# Tuning a nanobody against a BrnT family toxin

The surface this nanobody covers on its target, a bacterial BrnT family toxin, centers on a glutamate-rich helix that ends in an exposed phenylalanine. Beside it lie a short strand near the N-terminus and loops carrying aromatic and acidic side chains.

Target sequence: MRAISSIKWTEENVQHIARHGIRPEEVEEVCFNEDNVPFIRSGRENLHYVFGRTYSGRFLFVVAKFARHGEARVITARDMNTWEKNYFKKRGK

Starting nanobody: QVQLVETGGGLVQPGGSLRLSCTASGFTISNKRLTWYRQAPGKQRELVAVIYSYGNRTNYTDSVRGRFTISRDNTKNMVYLQMNSLKPEDTAVYYCNVGRRPSWGQGTQVTVSS

Predicted complex (target, then binder):
């Protein structure tokens, strides 16, 4: 599913991504970036793998789980590795 | 269902101020990511300001930082853009948005000219 409409944040998932040095703002920038559209792959169990860039240009990998009406819950987020950056760049924008 | 209507644009001299409003209907804006975009003639639409959905943190494009302020009023279900120290470069149609919207409204024209 390409359309994440909103993200539901809890203290638990905010604290989880903070362990990877990532703020909720950065995840939202990645998911909703219209200048550098994220690349999204669907996984099992309503998981979605989001590859994208923040407004400052940071390359993030976000794992989210869809709920109703395009709302998503963030499972984890981290910086992309080299392979993931190449994968993202080759998909075009 | 979901509708956003921008108002408050107009003609203003350089250095002047305007306050844009965005009235939301069909949903509540609480805990939502809210944005203002603008599009000048012959240019692509660009992000101007954002309120993120967690913690009410904000961000701005560099050219407006310190001059523009995005805010929301949850009781009125409205989003605002206070624009101060306006420059001719700020001339554009301004649009508000919620999350990732597939269509844009009519926007509100801001013209900064002597």
């Amino acid at each position: 599913m390409r359309a994440i409409s909103s993200i539901k944040w809890t203290e638990e998932n905010v604290q989880h991504i903070a362990r990877h040095g990532i703020r909720p703002e950065e995840v939202e920038e990645v998911c909703f970036n219209e200048d550098n559209v994220p690349f999204i792959r669907s996984g099992r169990e309503n998981l979605h793998y989001v590859f994208g860039r923040t407004y400052s240009g940071r390359f993030l990998f976000v794992v989210a789980k869809f709920a109703r009406h395009g709302e998503a819950r963030v499972i984890t987020a981290r910086d992309m590795n080299t392979w993931e950056k190449n994968y993202f760049k080759k998909r075009g924008k | 269902q979901v509708q956003l209507v921008e108002t408050g644009g107009g003609l203003v001299q350089p250095g002047g101020s305007l306050r844009l409003s965005c009235t939301a209907s069909g949903f509540t804006i609480s805990n939502k990511r809210l944005t203002w975009y603008r599009q000048a003639p012959g240019k692509q639409r660009e992000l101007v300001a954002v309120i993120y959905s967690y913690g009410n943190r904000t961000n701005y494009t560099d050219s407006v930082r310190g001059r523009f302020t995005i805010s929301r009023d949850n009781t009125k279900n409205m989003v605002y853009l206070q624009m101060n120290s306006l420059k001719p470069e700020d001339t554009a149609v301004y649009y508000c948005n919620v999350g990732r919207r597939p269509s844009w409204g009519q926007g509100t024209q801001v013209t900064v000219s002597s």

Numbering runs sequentially along each chain, without an antibody scheme. All structures and binding effects here are model predictions, and experiments might show something different.

At the start, the binder's CDR2 lies along the helix. Its Y52 and R57 meet target glutamates, S53 hydrogen-bonds to target W9 and E28, and Y54 rests against target W9, V14 and P24. Binder R33 (CDR1) and R100 (CDR3) both touch target F32, while framework Y37 and L47 meet target E34 and Y55, respectively. Each candidate is built from the best design so far and compared with it.

## Y52->R and Y54->L

Replacing these CDR2 tyrosines with arginine and leucine is predicted to be strongly deleterious. Binder Y52 originally lies across target E25, E28 and E29 and hydrogen-bonds to E29, while Y54 covers W9, V14 and P24 and hydrogen-bonds to E11. The candidate cannot be placed reliably, so its new contacts are unknown. Arginine suits glutamates and leucine suits a hydrophobic patch, but neither reproduces a flat ring with a polar tip.

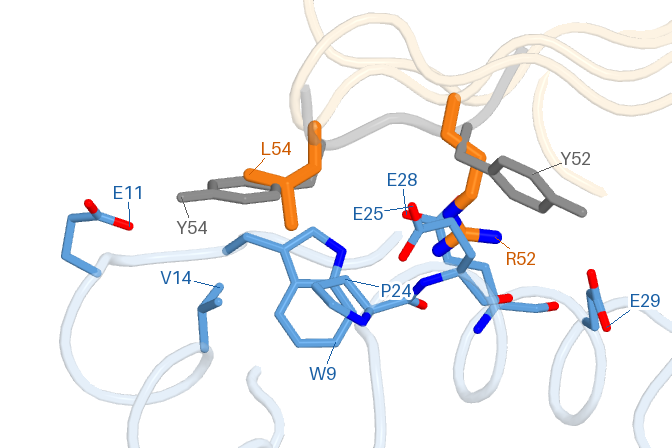
Y52->R and Y54->L laid onto the earlier pose near target W9, P24, E28 and E29, with old side chains gray, new ones orange and target residues blue. Only one of the repeated predictions is pictured each time, with dashes for its possible hydrogen bonds; the text counts only contacts that most of the models share.

## Y54->R and G99->R

Arginines at position 54 in CDR2 and 99 in CDR3 are expected to hurt badly. The binder shifts: R54 only grazes target S5, and R99 brushes target Y55 where glycine had brushed S5. The cover over target W9, V14 and P24 is gone, suggesting that extra positive charge is a poor trade for it, even beside an acidic helix.

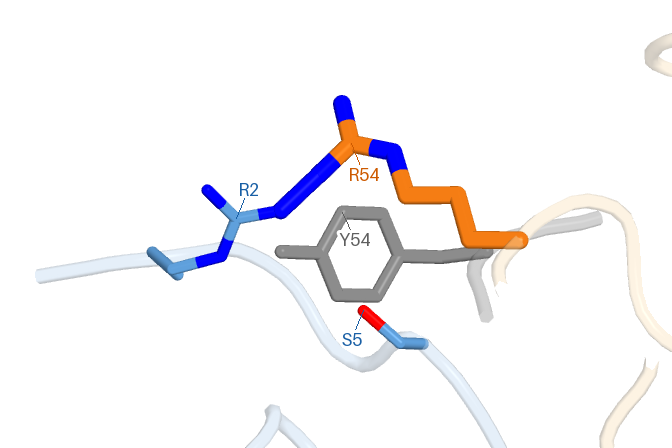
Y54->R near target R2 and S5, with the old binder laid onto the new pose.

## Y52->W and R100->Q

Tryptophan in CDR2 with glutamine in CDR3 is predicted to be highly deleterious. No dependable complex emerges. Tryptophan stays aromatic, but it is bulkier and lacks tyrosine's hydroxyl for target E29, while glutamine offers target F32 a shorter, uncharged neighbor. Either substitution could be responsible.

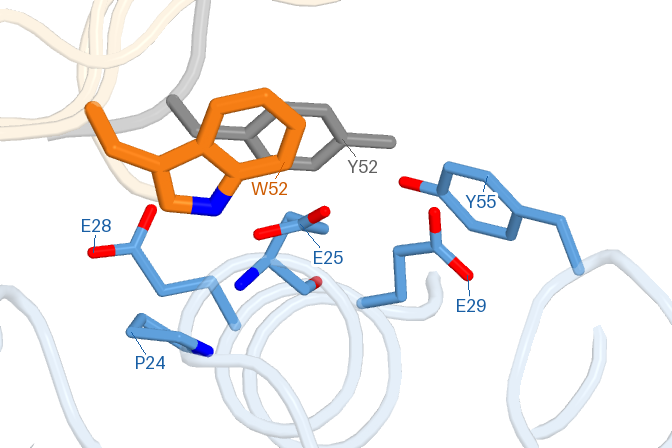
Y52->W beside target E25, E28 and E29.

## R33->Y and Y52->R

Swapping the residue types at CDR1 position 33 and CDR2 position 52 is expected to hurt substantially. Binder R52 forms a salt bridge with target E29 and a hydrogen bond to the E25 backbone. Y33 lies against target E28 and F32 and pairs backbones with S5, and binder K32 and Y54 also gain contacts.

Against that, position 33 loses its hydrogen bond to target Y55, position 52 leaves E28, and binder S53 loses a hydrogen bond to E28. The contacts alone don't explain so large a drop, and they show that a new salt bridge need not improve a design.

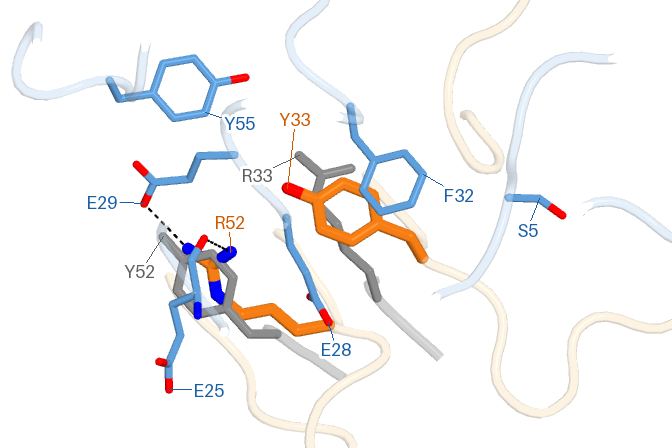
Y52->R and R33->Y among target S5, E25, E28, E29, F32 and Y55.

## Y54->N and G99->K

For asparagine in CDR2 and lysine in CDR3, the predicted effect is severely deleterious, and the binder's placement becomes uncertain. Asparagine is probably too small and polar to cover target W9, V14 and P24 as tyrosine does. Lysine also adds bulk and restricts the backbone where glycine only skimmed target S5.

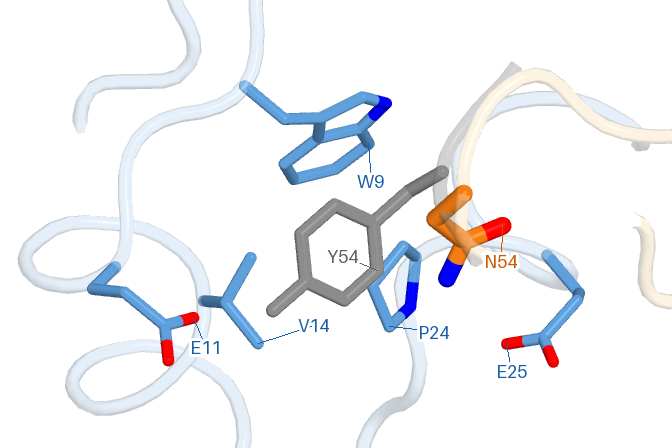
Y54->N laid onto the earlier pose near target W9, E11, V14 and P24.

## Y52->R and S53->L

These neighboring CDR2 substitutions are expected to hurt a great deal, and they yield no trustworthy binding geometry. Leucine cannot make serine's side-chain hydrogen bonds to target W9 and E28, and it needs more room. Still, Y52->R has already appeared in poor candidates with other partners, so leucine cannot be singled out.

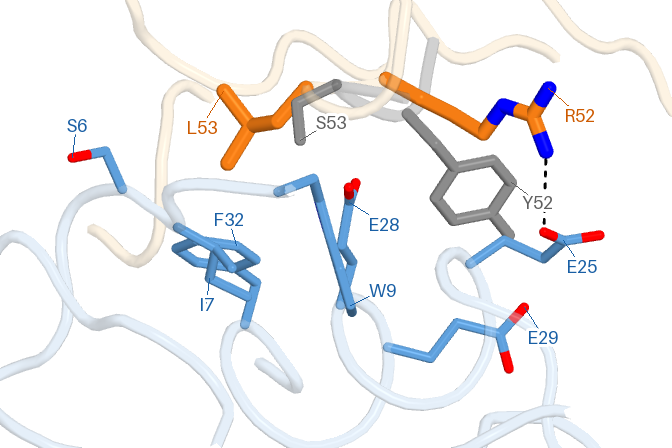
S53->L and Y52->R near target I7, W9, E25, E28 and E29.

## R33->K and Y52->F

Lysine in CDR1 and phenylalanine in CDR2, both conservative substitutions, are together predicted to be very deleterious. The model finds no convincing arrangement. Phenylalanine lacks the hydroxyl that bonds to target E29. Lysine keeps the charge but loses the flat guanidinium group of an arginine that contacts target F32 and Y55. The precise polar groups may matter more than general resemblance.

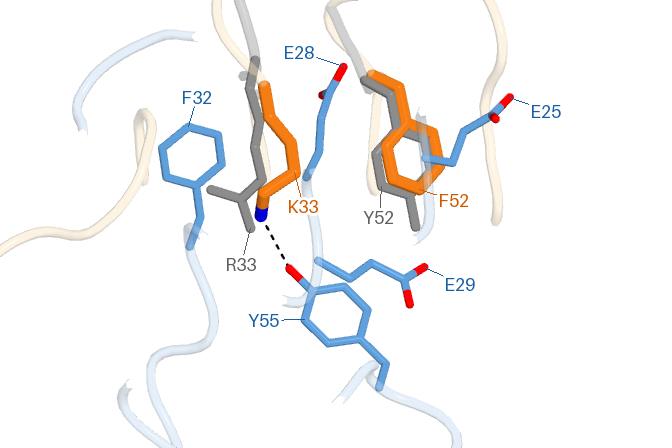
Y52->F and R33->K near target E28, E29, F32 and Y55.

## S53->N and R57->G

This pair of CDR2 substitutions is expected to hurt. Binder N53 keeps the backbone hydrogen bond to target E28 and trades serine's side-chain bonds for one to the I7 backbone, while binder Y54 gains a backbone bond to E28. G57, however, makes no lasting contact. Losing arginine's salt bridge to target E25 is a plausible cost, though it isn't tested alone.

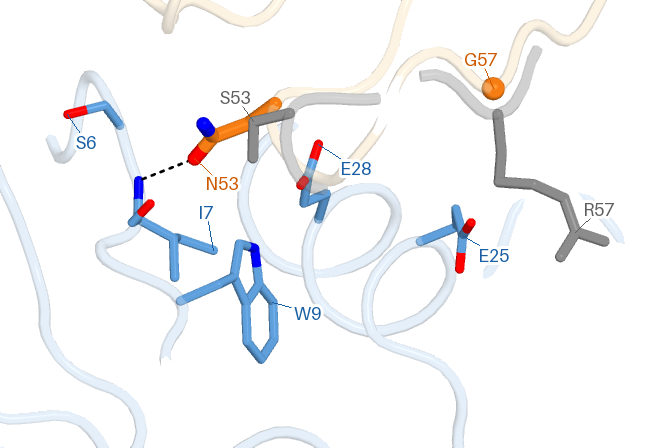
S53->N and R57->G near target I7, W9, E25 and E28.

## Y52->M and R100->N

Methionine in CDR2 plus asparagine in CDR3 is predicted to be sharply deleterious, leaving the complex poorly defined. Methionine offers the target's glutamates neither a ring nor a hydrogen-bond donor, and asparagine has much less surface than arginine to lay against target F32.

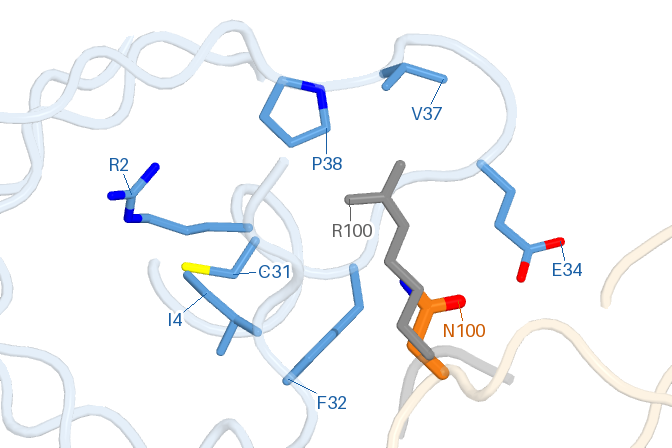
R100->N near target C31, F32, E34, V37 and P38.

## S53->K and R100->Q

With lysine in CDR2 and glutamine in CDR3, the candidate is expected to be hurt severely. Again there is no reliable placement. Lysine might seem a good partner for target E28, but the binder's backbone already bonds to that glutamate, so a long side chain may be awkward here. Glutamine may also weaken the contact with target F32.

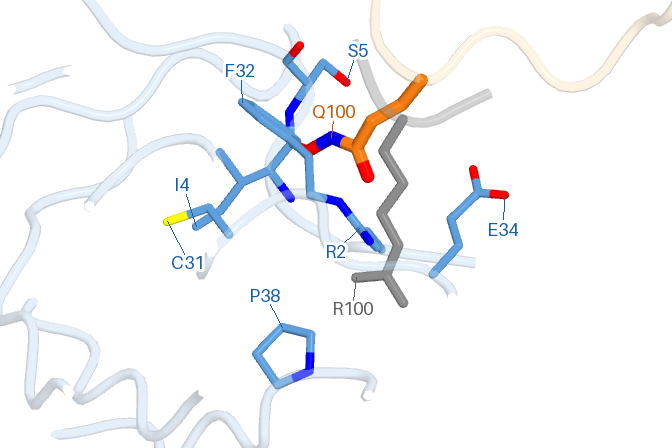
R100->Q near target I4, F32, E34 and P38.

## K32->R and S53->A

Arginine in CDR1 combined with alanine in CDR2 is predicted to be beneficial. Binder K32 had no consistent partner, whereas R32 lies along target S5 and S6 and hydrogen-bonds to the S5 backbone. Arginine's reach and spread of donors plausibly suit this exposed main chain.

A53 gives up serine's side-chain bonds but keeps the backbone bond to target E28, and binder Y54 adds its own. Binder R33 also bonds to the target's F32 backbone, and V50 meets target Y55. Neither substitution is isolated, and both carry forward in what is now the best design so far.

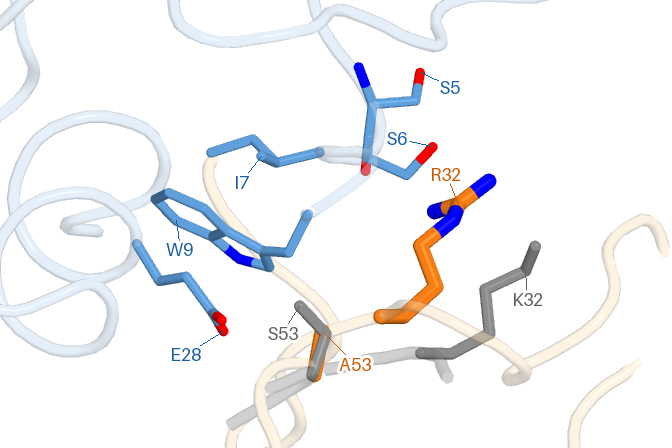
S53->A and K32->R near target S5, S6, W9 and E28.

## Y52->V and N97->G

Valine in CDR2 and glycine in CDR3 are expected to hurt heavily, and no credible pose results. Valine is too short to span target E25, E28 and E29, and it cannot bond to them through its side chain. Binder N97 only brushed target E34, which makes the lost tyrosine the likelier cause, although glycine could loosen CDR3.

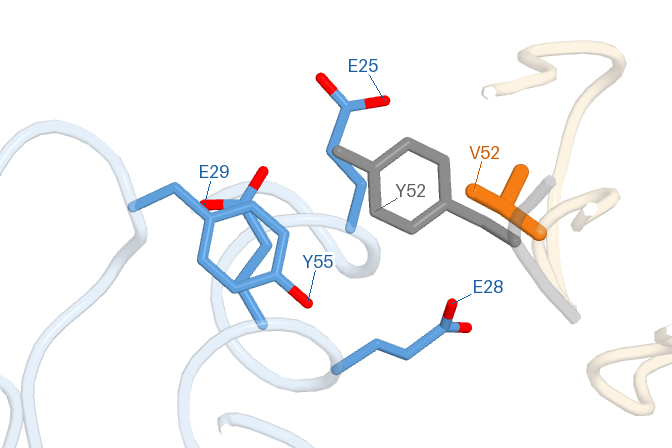
Y52->V beside target E25, E28 and E29.

## R32->T and A53->M

The predicted effect of threonine in CDR1 with methionine in CDR2 is deleterious. Binder M53 keeps the backbone bond to target E28 and settles against S6, I7, E28 and F32, so a larger residue can fit. But T32 loses arginine's hold on target S5 and S6. Either the extra packing fails to repay that loss, or methionine brings some strain of its own.

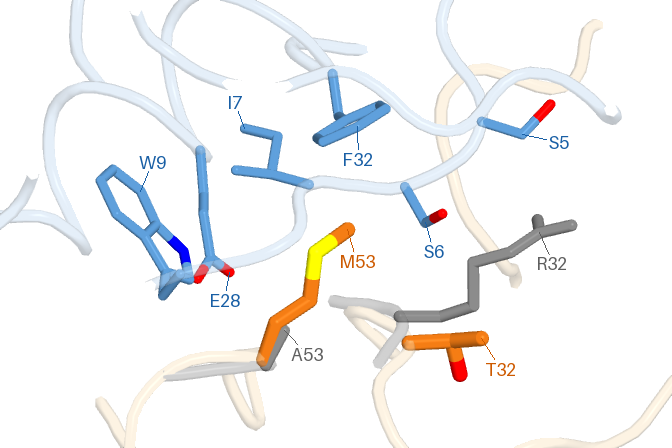
A53->M and R32->T near target S5, S6, I7, E28 and F32.

## Y54->D and G99->N

Aspartate in CDR2 alongside asparagine in CDR3 is predicted to be strongly deleterious. The binder takes a different pose, in which N99 lies against target F32 and E34, previously only grazed, and hydrogen-bonds to E34. D54 is left without a stable partner. A small, negative side chain likely suits neither the hydrophobic W9, V14 and P24 patch nor the target glutamates around it.

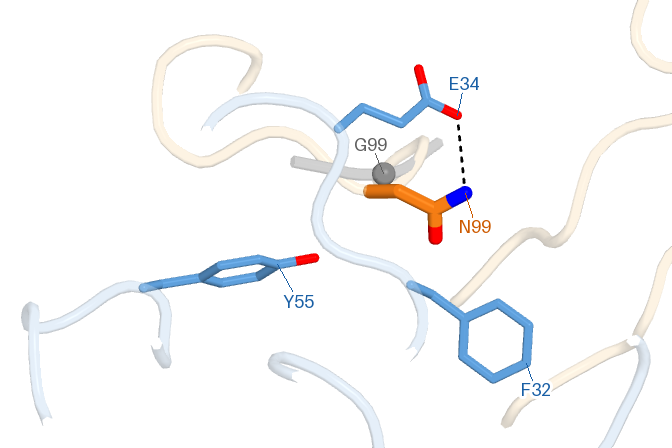
G99->N near target F32, E34 and Y55, with the old binder laid onto the new pose.

## R100->Y and P102->G

These CDR3 substitutions are expected to help. In the best design so far, binder R100 touches target C31, F32 and P38. Y100 instead rests on F32, V37 and P38 and forms a backbone-to-backbone hydrogen bond with F32, a sensible match between an aromatic ring and a nonpolar surface.

G102 loses proline's faint contact with target E34, but its flexibility may let the loop settle. Binder Y37 gains a hydrogen bond to target D35, R101 reaches A3 and W104 meets E34, while binder R33 loses its bond to the F32 backbone. The credit belongs to the pair, and both substitutions join the best design so far.

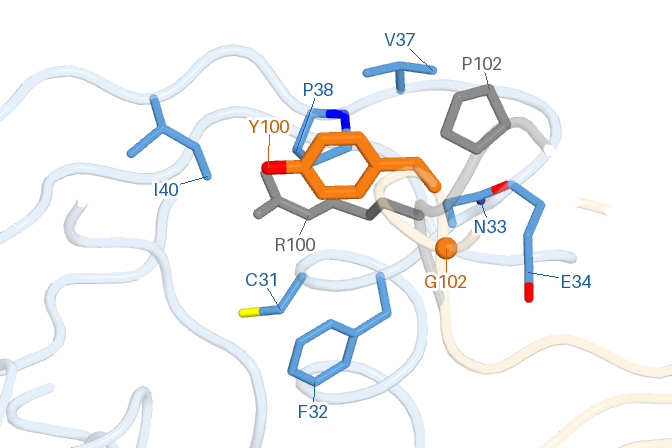
R100->Y and P102->G near target F32, E34, V37 and P38.

## R33->L and A53->S

Putting leucine in CDR1 and restoring serine in CDR2 is predicted to be deleterious. Binder L33 still sits against target E28 and F32, but it cannot make arginine's salt bridge to E34 or hydrogen bond to Y55. Binder T35 and Y37 also lose their bonds to target E34, and Y37 its bond to D35. S53 regains a side-chain bond to target E28, apparently too little to offset the damage to this polar network.

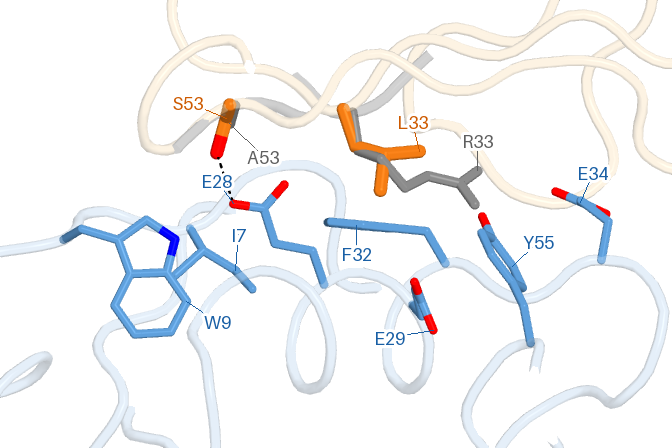
R33->L and A53->S near target E28, F32, E34 and Y55.

## R32->H and Y100->G

Histidine in CDR1 together with glycine in CDR3 is expected to hurt. The shorter H32 touches target S6 but no longer bonds to S5. G100 makes a backbone bond to target E34, yet leaves F32, V37 and P38 without the ring. Binder T35 also loses its bond to target E34, and Y37 pulls away from D35. Both substitutions remove contacts, so the cost may be shared.

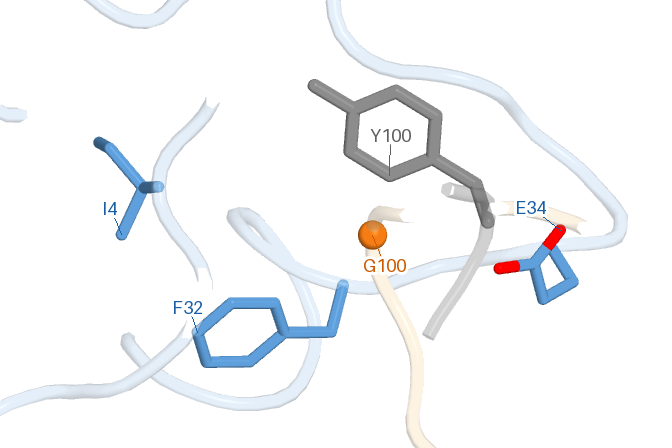
Y100->G near target I4, F32 and E34, with the old binder laid onto the new pose.

## What this target wants from a binder

The best design overall carries K32->R, S53->A, R100->Y and P102->G. It is predicted to be far better than the start, with a confidently modelled interface.

Final nanobody: QVQLVETGGGLVQPGGSLRLSCTASGFTISNRRLTWYRQAPGKQRELVAVIYAYGNRTNYTDSVRGRFTISRDNTKNMVYLQMNSLKPEDTAVYYCNVGYRGSWGQGTQVTVSS

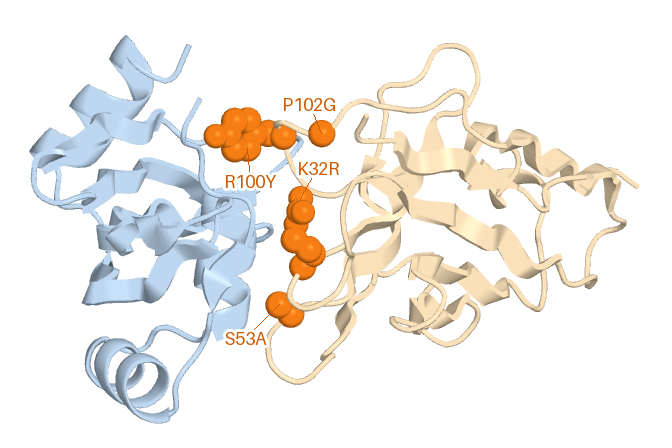
The whole final complex, with the target pale blue, the binder pale orange and side chains that differ from the start as orange spheres.

Since substitutions always come in pairs, preferences at single positions are inferences. In CDR2, the predictions favor keeping both tyrosines: Y52 across target E25, E28 and E29, and Y54 over W9, V14 and P24. Every candidate that replaces either fares far worse. Between them, alanine is enough at position 53, where the backbone bonds to target E28, and nearby R57 supplies a positive partner for E25.

In CDR1, they favor arginine at 32 to reach the target's S5 backbone and at 33 to link target E34 and Y55. Binder T35 and Y37 add hydroxyls for the acidic E34 and D35 loop, while nonpolar L47 and V50 meet target Y55. In CDR3, they favor tyrosine at 100 over target F32, V37 and P38, accompanied by glycine at 102. Glycine is also the safest choice at 99, though it is only ever replaced together with Y54.

The predictions argue against trading the CDR2 rings for positive charge just because the target surface is acidic, shortening the CDR1 arginines, or putting small or polar residues on the hydrophobic patches.